Biochemist: The target is a bacterial Activator of Hsp90 ATPase homologue 1/2-like C-terminal domain-containing protein: MTERSVVHSTFVIERLYPAAPSKVFFALSNPDAKRHWFTDPGNPMPSRYELDFRVGGKEINAGGPKDGPIHVYTATYWDIVPDQRIVYSYDMLFGDIRISVSLATIELFAEDKSTRLVLTEQGAFLDGHDTSGTREHGTGVLLDLLGKFLRIET

The starting design is a 67-residue minibinder: GVTLEEAIEAGLEYLKEYGVPLYLWRPLVAYLMKNNPELEEELKIFEEWAEENPEEFQKRYEEVLAR

Co-folded model of the target and the binder:
């Protein structure tokens, strides 16, 4: 018998970046900038990255070995306030199985010459394929890569 | 039997070989156990360690990737 389940969760991640909100927003919204940092150390062979940064636009990040499981991140943007807020939804496929669906909100707050970024993510984790704890950790790694990118570009 | 260190190293090398993002390690382990039943004991040890030690897991994985 195949057992079906859904686990819902929310996590919040906060980071302080030594860059103005417009610089952080550029790194989140410009396709050339984002492809430099929106990679995980465990993904050495990205095969496709596309970003149409507008309300109704899509983002696609796909990779994986030729003869193994392909992973696909697909996002849709729903709300954009320049330099302040981005709201998007995404799903994650692994080997043609949908493992999760999420709603994510990024907020940027100016703090002197720095920016405090707050990411809030609500997810539905399907059939035990992944967990919110693992997703939160990996998302934190990506936000640390953003920080590294911002230091190099400053 | 299989030592903890041996299981850890094997698991990290599989992650590197398959090139998935760090946050997809659990679906990859499930895929590997399903398709390679002989690895189940080894991968379960890795899985338990990775779940219990996320910061050390990240650190060691980054070291493996740098090799």
């Amino acid at each position: 018998m195949t057992e079906r389940s859904v686990v819902h969760s929310t996590f919040v991640i906060e980071r302080l970046y030594p860059a103005a909100p417009s610089k952080v927003f550029f790194a989140l919204s410009n396709p050339d900038a984002k492809r430099h940092w929106f990679t995980d150390p465990g993904n050495p062979m990205p095969s496709r990255y596309e970003l149409d940064f507008r309300v109704g636009g899509k983002e696609i990040n796909a990779g994986g070995p030729k003869d193994g499981p392909i992973h696909v991140y697909t996002a849709t943007y729903w709300d954009i306030v320049p330099d302040q807020r981005i709201v998007y939804s995404y799903d994650m496929l692994f080997g043609d199985i949908r493992i999760s669906v999420s709603l994510a909100t990024i907020e940027l707050f100016a703090e002197d010459k720095s920016t405090r970024l707050v990411l809030t993510e609500q997810g539905a984790f399907l059939d035990g394929h992944d967990t919110s704890g693992t997703r939160e950790h990996g998302t934190g790694v990506l936000l640390d890569l953003l920080g590294k990118f911002l230091r190099i570009e400053t | 039997g299989v030592t903890l260190e041996e299981a850890i190293e094997a698991g990290l090398e599989y992650l590197k070989e398959y090139g998935v993002p760090l946050y997809l390690w659990r679906p990859l382990v499930a895929y590997l156990m399903k398709n390679n039943p002989e690895l189940e004991e080894e991968l379960k040890i890795f899985e338990e360690w990775a779940e219990e030690n996320p910061e050390e897991f990240q650190k060691r994985y980054e070291e493996v990737l740098a090799r």

How does it sit?

Structural biologist: The binder's loop from Val20 to Leu24 lies against the target's Asp40, His71, Met92, Phe94 and the helix carrying Gly138. Its first, second and fourth helices add contacts around that loop. All structures and binding effects here are computed rather than measured, and could be mistaken.

Biochemist: Assuming the p.Pro21Gly variant were built, would it beat the starting design?

Structural biologist: Most likely, by the prediction, and it becomes the current lead. The binder's loop proline rests against the target's Asp40 and His71, whereas glycine only grazes Asp40. However, the binder's Tyr23 gains a backbone hydrogen bond to Asp40, so a more flexible loop may settle better.

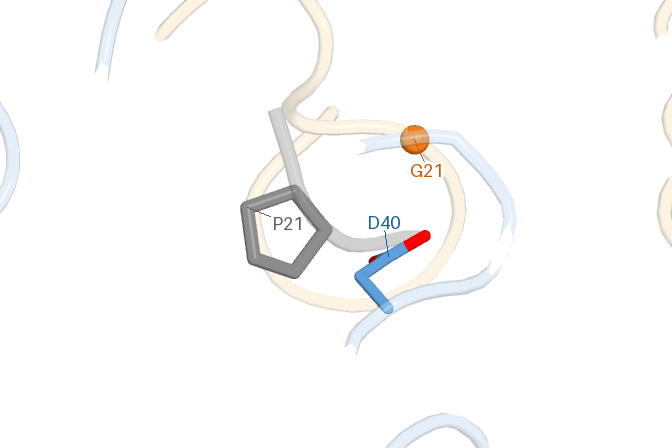
The p.Pro21Gly swap near the target's Asp40, with the old side chain gray, the new residue orange and the target blue. In every panel, a dashed line is a polar contact in that particular model; the text goes by what most predictions agree on, which may be fewer bonds.

Biochemist: Does p.Tyr31His weaken binding?

Structural biologist: Yes, it is predicted to. Both rings, on the binder's second helix, meet the target's Pro69 and Phe94, so the contacts don't explain the loss. Perhaps the smaller, more polar histidine suits this greasy patch less well.

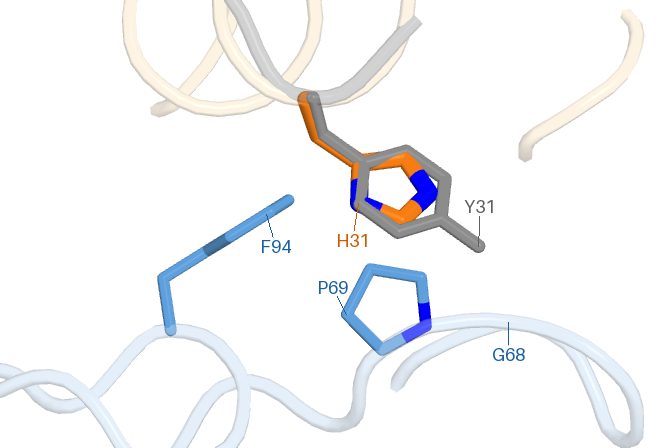
The p.Tyr31His swap beside the target's Pro69 and Phe94.

Biochemist: Your verdict on p.Lys16Asn: help, hindrance or neither?

Structural biologist: A large predicted hindrance. Lys16, in the binder's first helix, has no steady hold on the target, yet with asparagine the binder cannot be placed reliably. Asparagine forms helices poorly, so it may unsettle the approach to the binding loop.

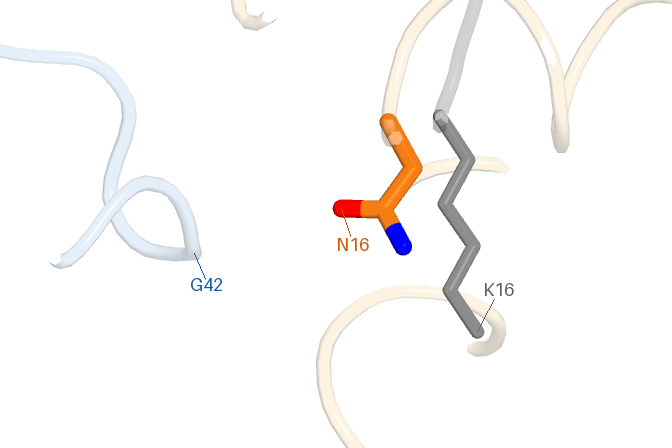
The p.Lys16Asn swap near the target's Gly42.

Biochemist: Suppose p.Tyr31Phe were present. Would the binder be poorer?

Structural biologist: No, it is modelled as about equal, so tyrosine stays. Phenylalanine keeps the contacts with the target's Pro69 and Phe94, suggesting that the six-membered ring matters more than the hydroxyl.

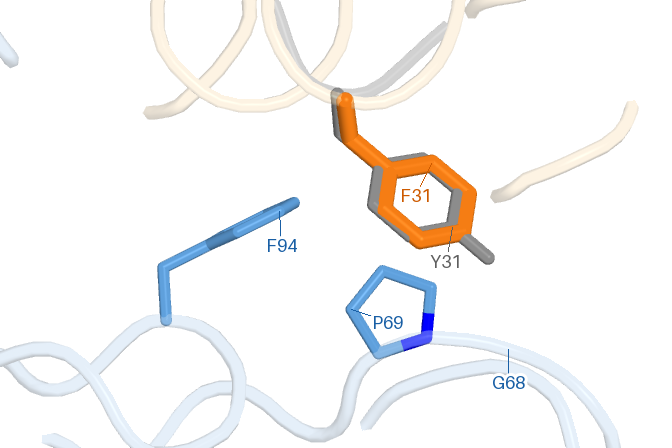
The p.Tyr31Phe swap beside the target's Pro69 and Phe94.

Biochemist: Would p.Leu24Tyr improve our hit?

Structural biologist: Yes, a large predicted improvement, making it the current lead. Tyrosine in the binder's loop keeps leucine's contacts with the target's His71, Met92 and Phe94, and also reaches Asp40 and Ile99. Backbone hydrogen bonds appear from the binder's Gly19 to the target's Asn43 and His71, and from Gly21 to the target's Asp40. The larger ring seems to fill the site and seat the whole loop.

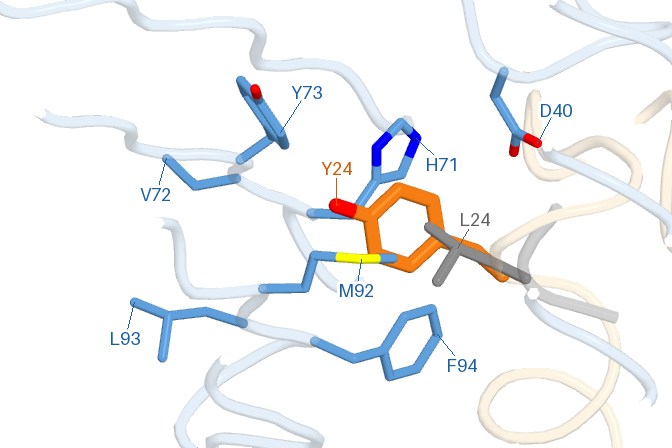
The p.Leu24Tyr swap among the target's Asp40, His71, Met92 and Phe94.

Biochemist: If I introduce p.Val20Ile, does binding go down?

Structural biologist: Yes, the predicted binding drops. The loop's valine only skims the target, while isoleucine presses against the target's His71. The binder's Gly19 loses its hydrogen bonds to the target's Asn43 and His71, so the extra bulk probably displaces the backbone.

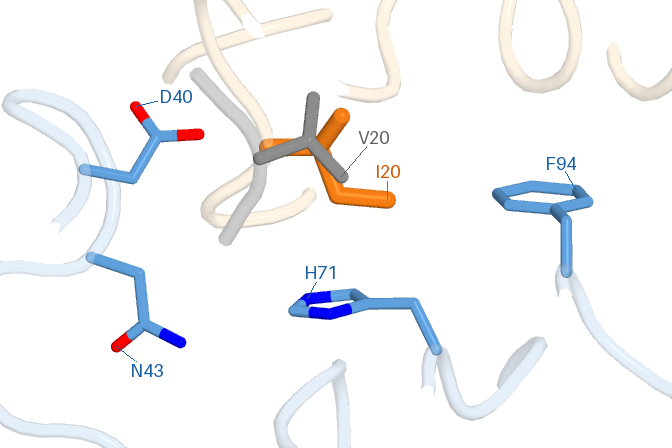
The p.Val20Ile swap near the target's Asp40, Asn43, His71 and Phe94.

Biochemist: Would a p.Tyr23Phe variant beat the current lead?

Structural biologist: It is expected to, and it takes over. The loop's ring still lies among the target's Asp40, Pro41, Met92, Arg135, Gly138, Thr139 and Leu142, and keeps its backbone hydrogen bond to Asp40. The hydroxyl's bond to Thr139 goes. Possibly that bond never repays the cost of stripping water from the hydroxyl.

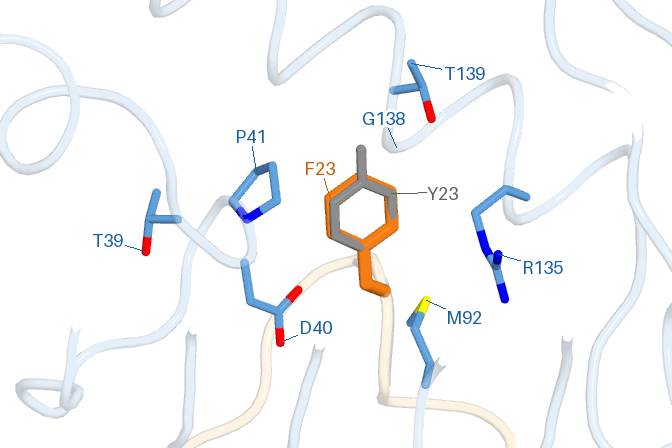
The p.Tyr23Phe swap among the target's Asp40, Pro41, Met92 and Thr139.

Biochemist: I wonder whether p.Lys16Gln makes it weaker.

Structural biologist: Just equivalent in the prediction, so lysine stays. Either residue only brushes the target's Pro44 and Met45. Glutamine is comfortable in helices, which fits a structural role for this binder position, with the charge dispensable.

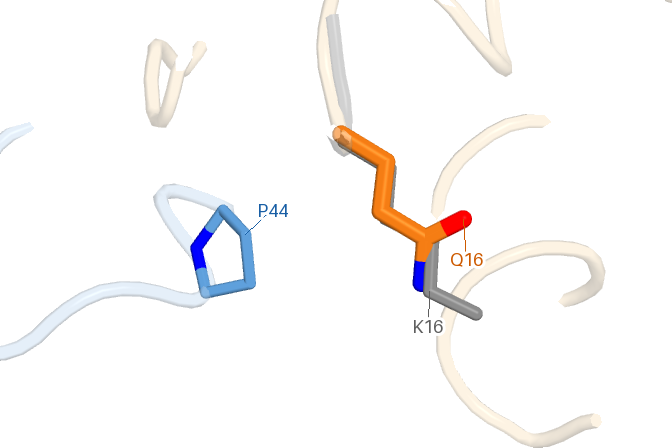
The p.Lys16Gln swap near the target's Pro44.

Biochemist: What is your verdict on p.Phe23Ile?

Structural biologist: A major hindrance, as modelled. Isoleucine keeps the backbone bond to the target's Asp40 but loses touch with Pro41, Arg135 and Thr139. The binder's Leu22 also lets go of Pro41. Being hydrophobic seems insufficient here without the reach and flat face of a ring.

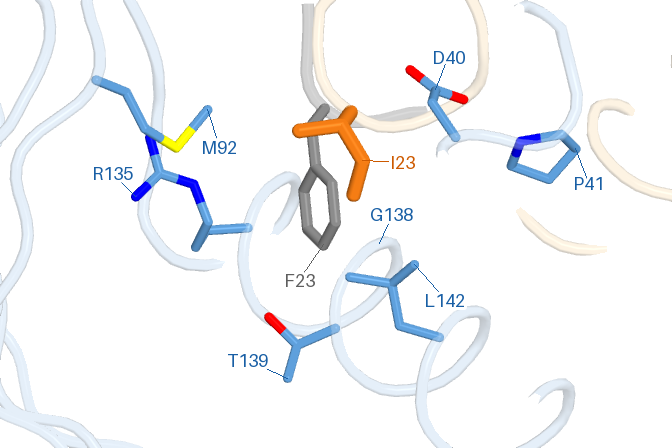
The p.Phe23Ile swap among the target's Pro41, Met92, Arg135 and Thr139.

Biochemist: Would p.Tyr18Phe make a poorer binder?

Structural biologist: No, it is computed to be about as good, and the current lead stands. Both rings, on the binder's first helix, rest against the target's Pro69, so the hydroxyl appears to add little.

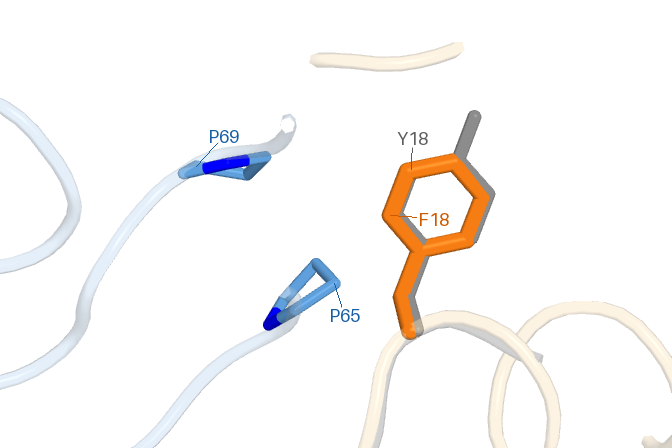
The p.Tyr18Phe swap beside the target's Pro65 and Pro69.

Biochemist: Would p.Tyr24Leu be an improvement on the current lead?

Structural biologist: No, a large predicted setback. Restoring leucine gives up the contacts with the target's Asp40 and Ile99, and the binder's Gly19 and Leu22 lose backbone hydrogen bonds. That supports tyrosine as an anchor for the loop, with Phe23 beside it as well.

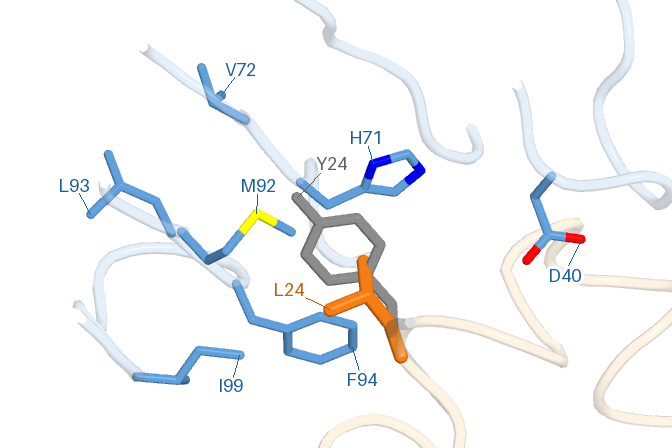
The p.Tyr24Leu swap among the target's Asp40, His71, Phe94 and Ile99.

Biochemist: And with p.Val20Tyr, does binding fall?

Structural biologist: Yes, steeply in the prediction. Unlike valine, tyrosine lies firmly against the target's Pro65, His71 and Phe94, and hydrogen bonds to Pro69's backbone. But the binder's Gly19 again loses its bonds to the target's Asn43 and His71. The new contacts seem to come at the expense of the loop's fit.

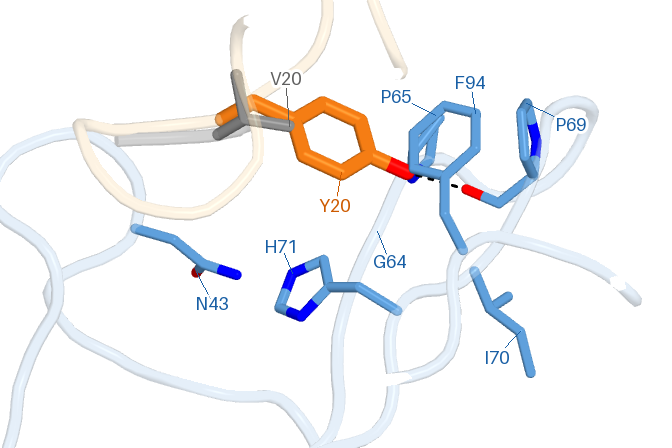
The p.Val20Tyr swap near the target's Pro65, Pro69, His71 and Phe94.

Biochemist: If p.Leu22Ile were built, would it outdo the current lead?

Structural biologist: Probably not; it is predicted to fall short. Isoleucine still meets the target's Gly138 and Val141, but loses leucine's packing and backbone hydrogen bond with the target's Pro41. Branching next to the backbone may distort this part of the binder's loop.

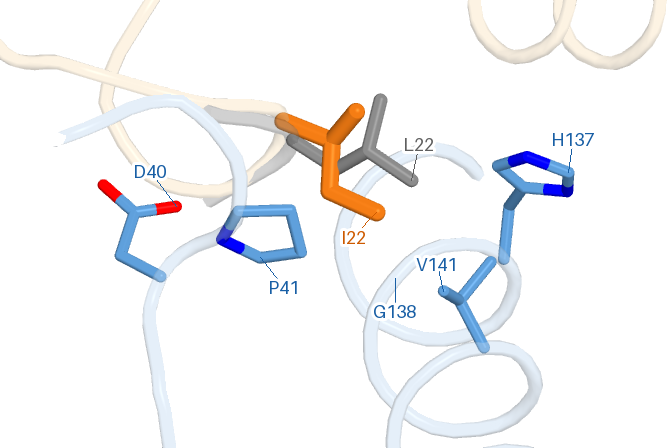
The p.Leu22Ile swap near the target's Pro41, Gly138 and Val141.

Biochemist: Can you tell me whether p.Lys16Val weakens it?

Structural biologist: Yes, it is modelled as weaker. Lysine's light touch on the target's Pro44 and Met45 disappears, which seems little to lose. Valine, like asparagine, is less suited to helices than lysine or glutamine, so the binder's own structure may be the cause.

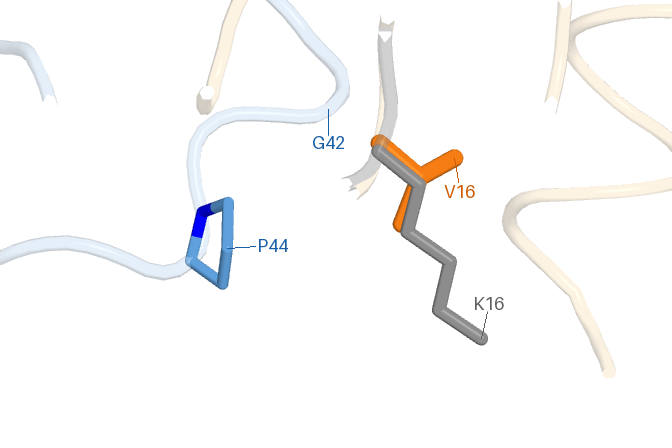
The p.Lys16Val swap near the target's Gly42 and Pro44.

Biochemist: Is p.Leu28Asp a help, a hindrance or neither?

Structural biologist: A severe predicted hindrance. Leucine, on the binder's second helix, covers the target's Phe94. Aspartate instead meets the target's Pro65 and hydrogen bonds to His71, while the binder's Gly19 and Gly21 lose backbone bonds. A charge probably makes a poor substitute for that hydrophobic contact.

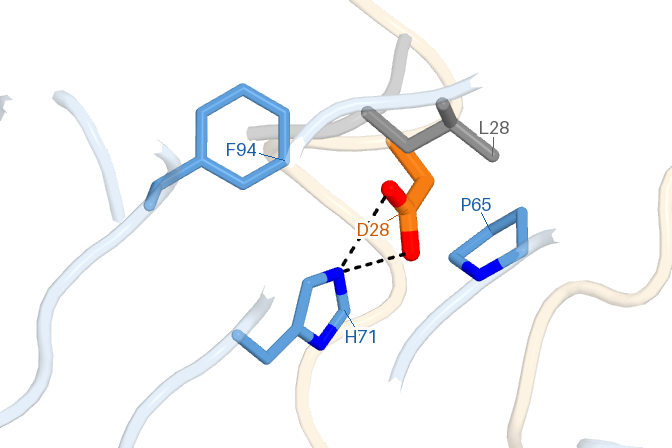
The p.Leu28Asp swap near the target's Pro65, His71 and Phe94.

Biochemist: Suppose we had p.Glu17Gln. Would binding suffer?

Structural biologist: No, it is expected to stay about the same, so glutamate remains. Both residues, on the binder's first helix, only graze the target's Met45, and the charge seems unimportant.

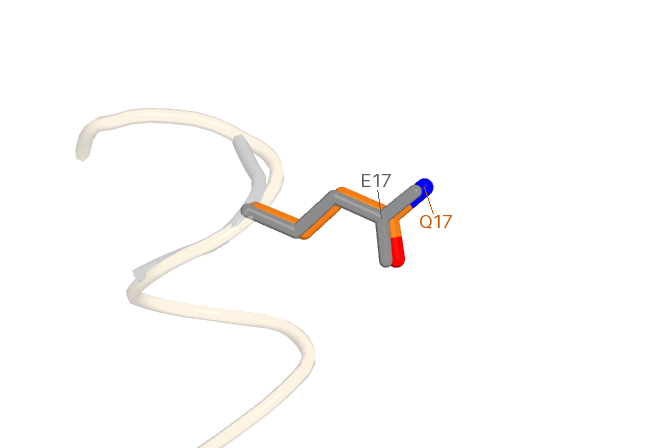
The p.Glu17Gln swap, with no target residue close enough to be drawn.

Biochemist: Would moving to p.Tyr61Ser improve our hit?

Structural biologist: No, it is a lateral change in the prediction and is not kept. Tyr61, on the binder's fourth helix, only skims the target's Gly42 and Pro44, and serine still brushes Gly42. The ring apparently contributes little at this edge.

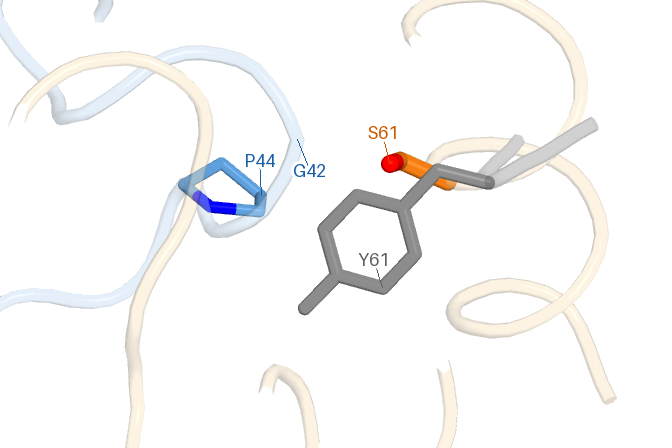
The p.Tyr61Ser swap near the target's Gly42 and Pro44.

Biochemist: If I introduce p.Val20Arg, does binding drop?

Structural biologist: Yes, that is the prediction. Arginine reaches further than valine, hydrogen bonding to the target's Thr39 and Asn61 and lying against His71. Yet the binder loses the backbone bonds from Gly19 to the target's His71 and from Leu22 to the target's Pro41. As with isoleucine and tyrosine, a larger side chain seems to unseat the loop.

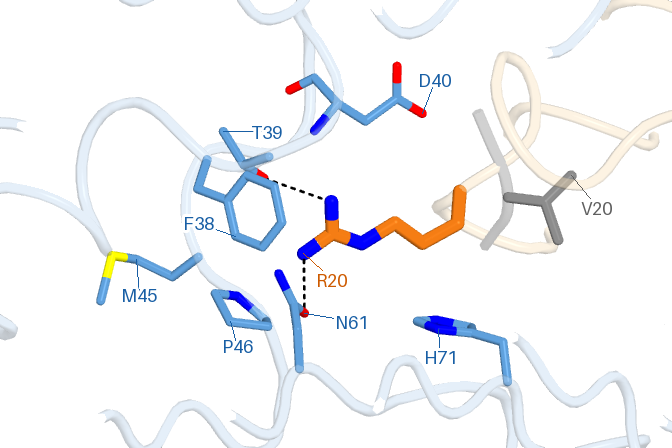
The p.Val20Arg swap near the target's Thr39, Asn61 and His71.

Biochemist: Would a p.Leu65Arg variant beat the current lead?

Structural biologist: Probably not; they are predicted to be even, so leucine stays. Arginine, on the binder's fourth helix, keeps the contacts with the target's Gly42 and Pro44 and adds a hydrogen bond to Gly42's backbone. At this edge, water may serve that backbone just as well.

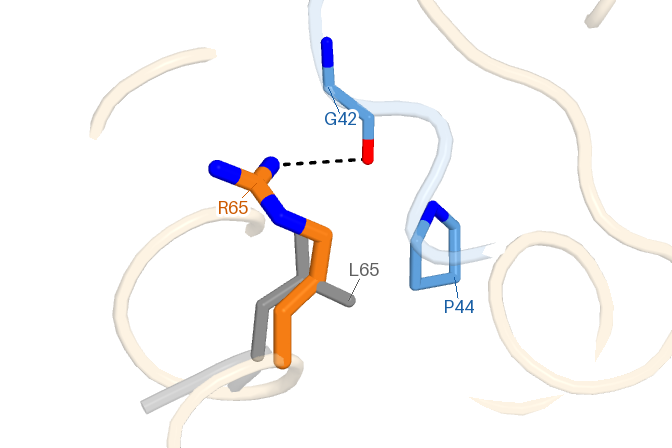
The p.Leu65Arg swap beside the target's Gly42 and Pro44.

Biochemist: Which design is best overall?

Structural biologist: The one carrying p.Pro21Gly, p.Leu24Tyr and p.Tyr23Phe, predicted to bind far better than the start, with a confidently modelled interface: GVTLEEAIEAGLEYLKEYGVGLFYWRPLVAYLMKNNPELEEELKIFEEWAEENPEEFQKRYEEVLAR

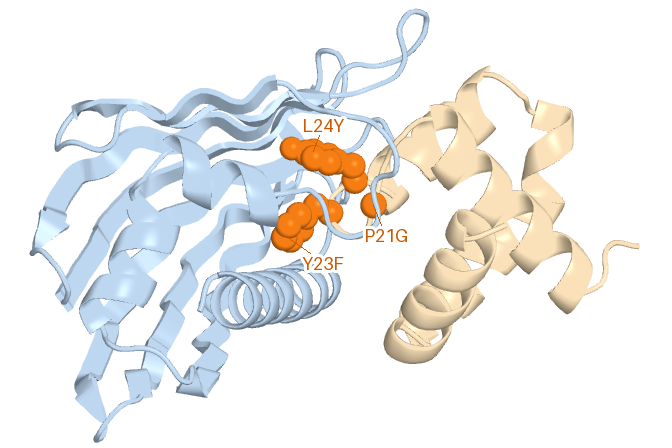
The final complex, with the target pale blue, the binder pale orange and the side chains that differ from the start as orange spheres.

Biochemist: So what does this target want from a binder?

Structural biologist: The predictions favor a closely seated loop whose backbone hydrogen bonds to the target's Asp40, Pro41, Asn43 and His71. In the binder, that means a compact Val20, a flexible Gly21, leucine at 22 and two aromatic anchors. Phe23 lies between the target's Pro41, Met92 and the helix carrying Gly138, while Tyr24 spans the target's Asp40, His71, Phe94 and Ile99.

Around the loop, they favor hydrophobic Leu28 and a tyrosine or phenylalanine at binder position 31 to cover the target's Phe94 and Pro69, plus a helix-friendly residue at 16. Binder positions 17, 18, 61 and 65 each tolerate the swap tried, without predicted gain.

They argue against extra bulk at 20, isoleucine at 22, aliphatic replacements for the anchors, aspartate at 28, histidine at 31, and asparagine or valine at 16. Above all, they disfavor new side-chain contacts that cost the loop its backbone hydrogen bonds.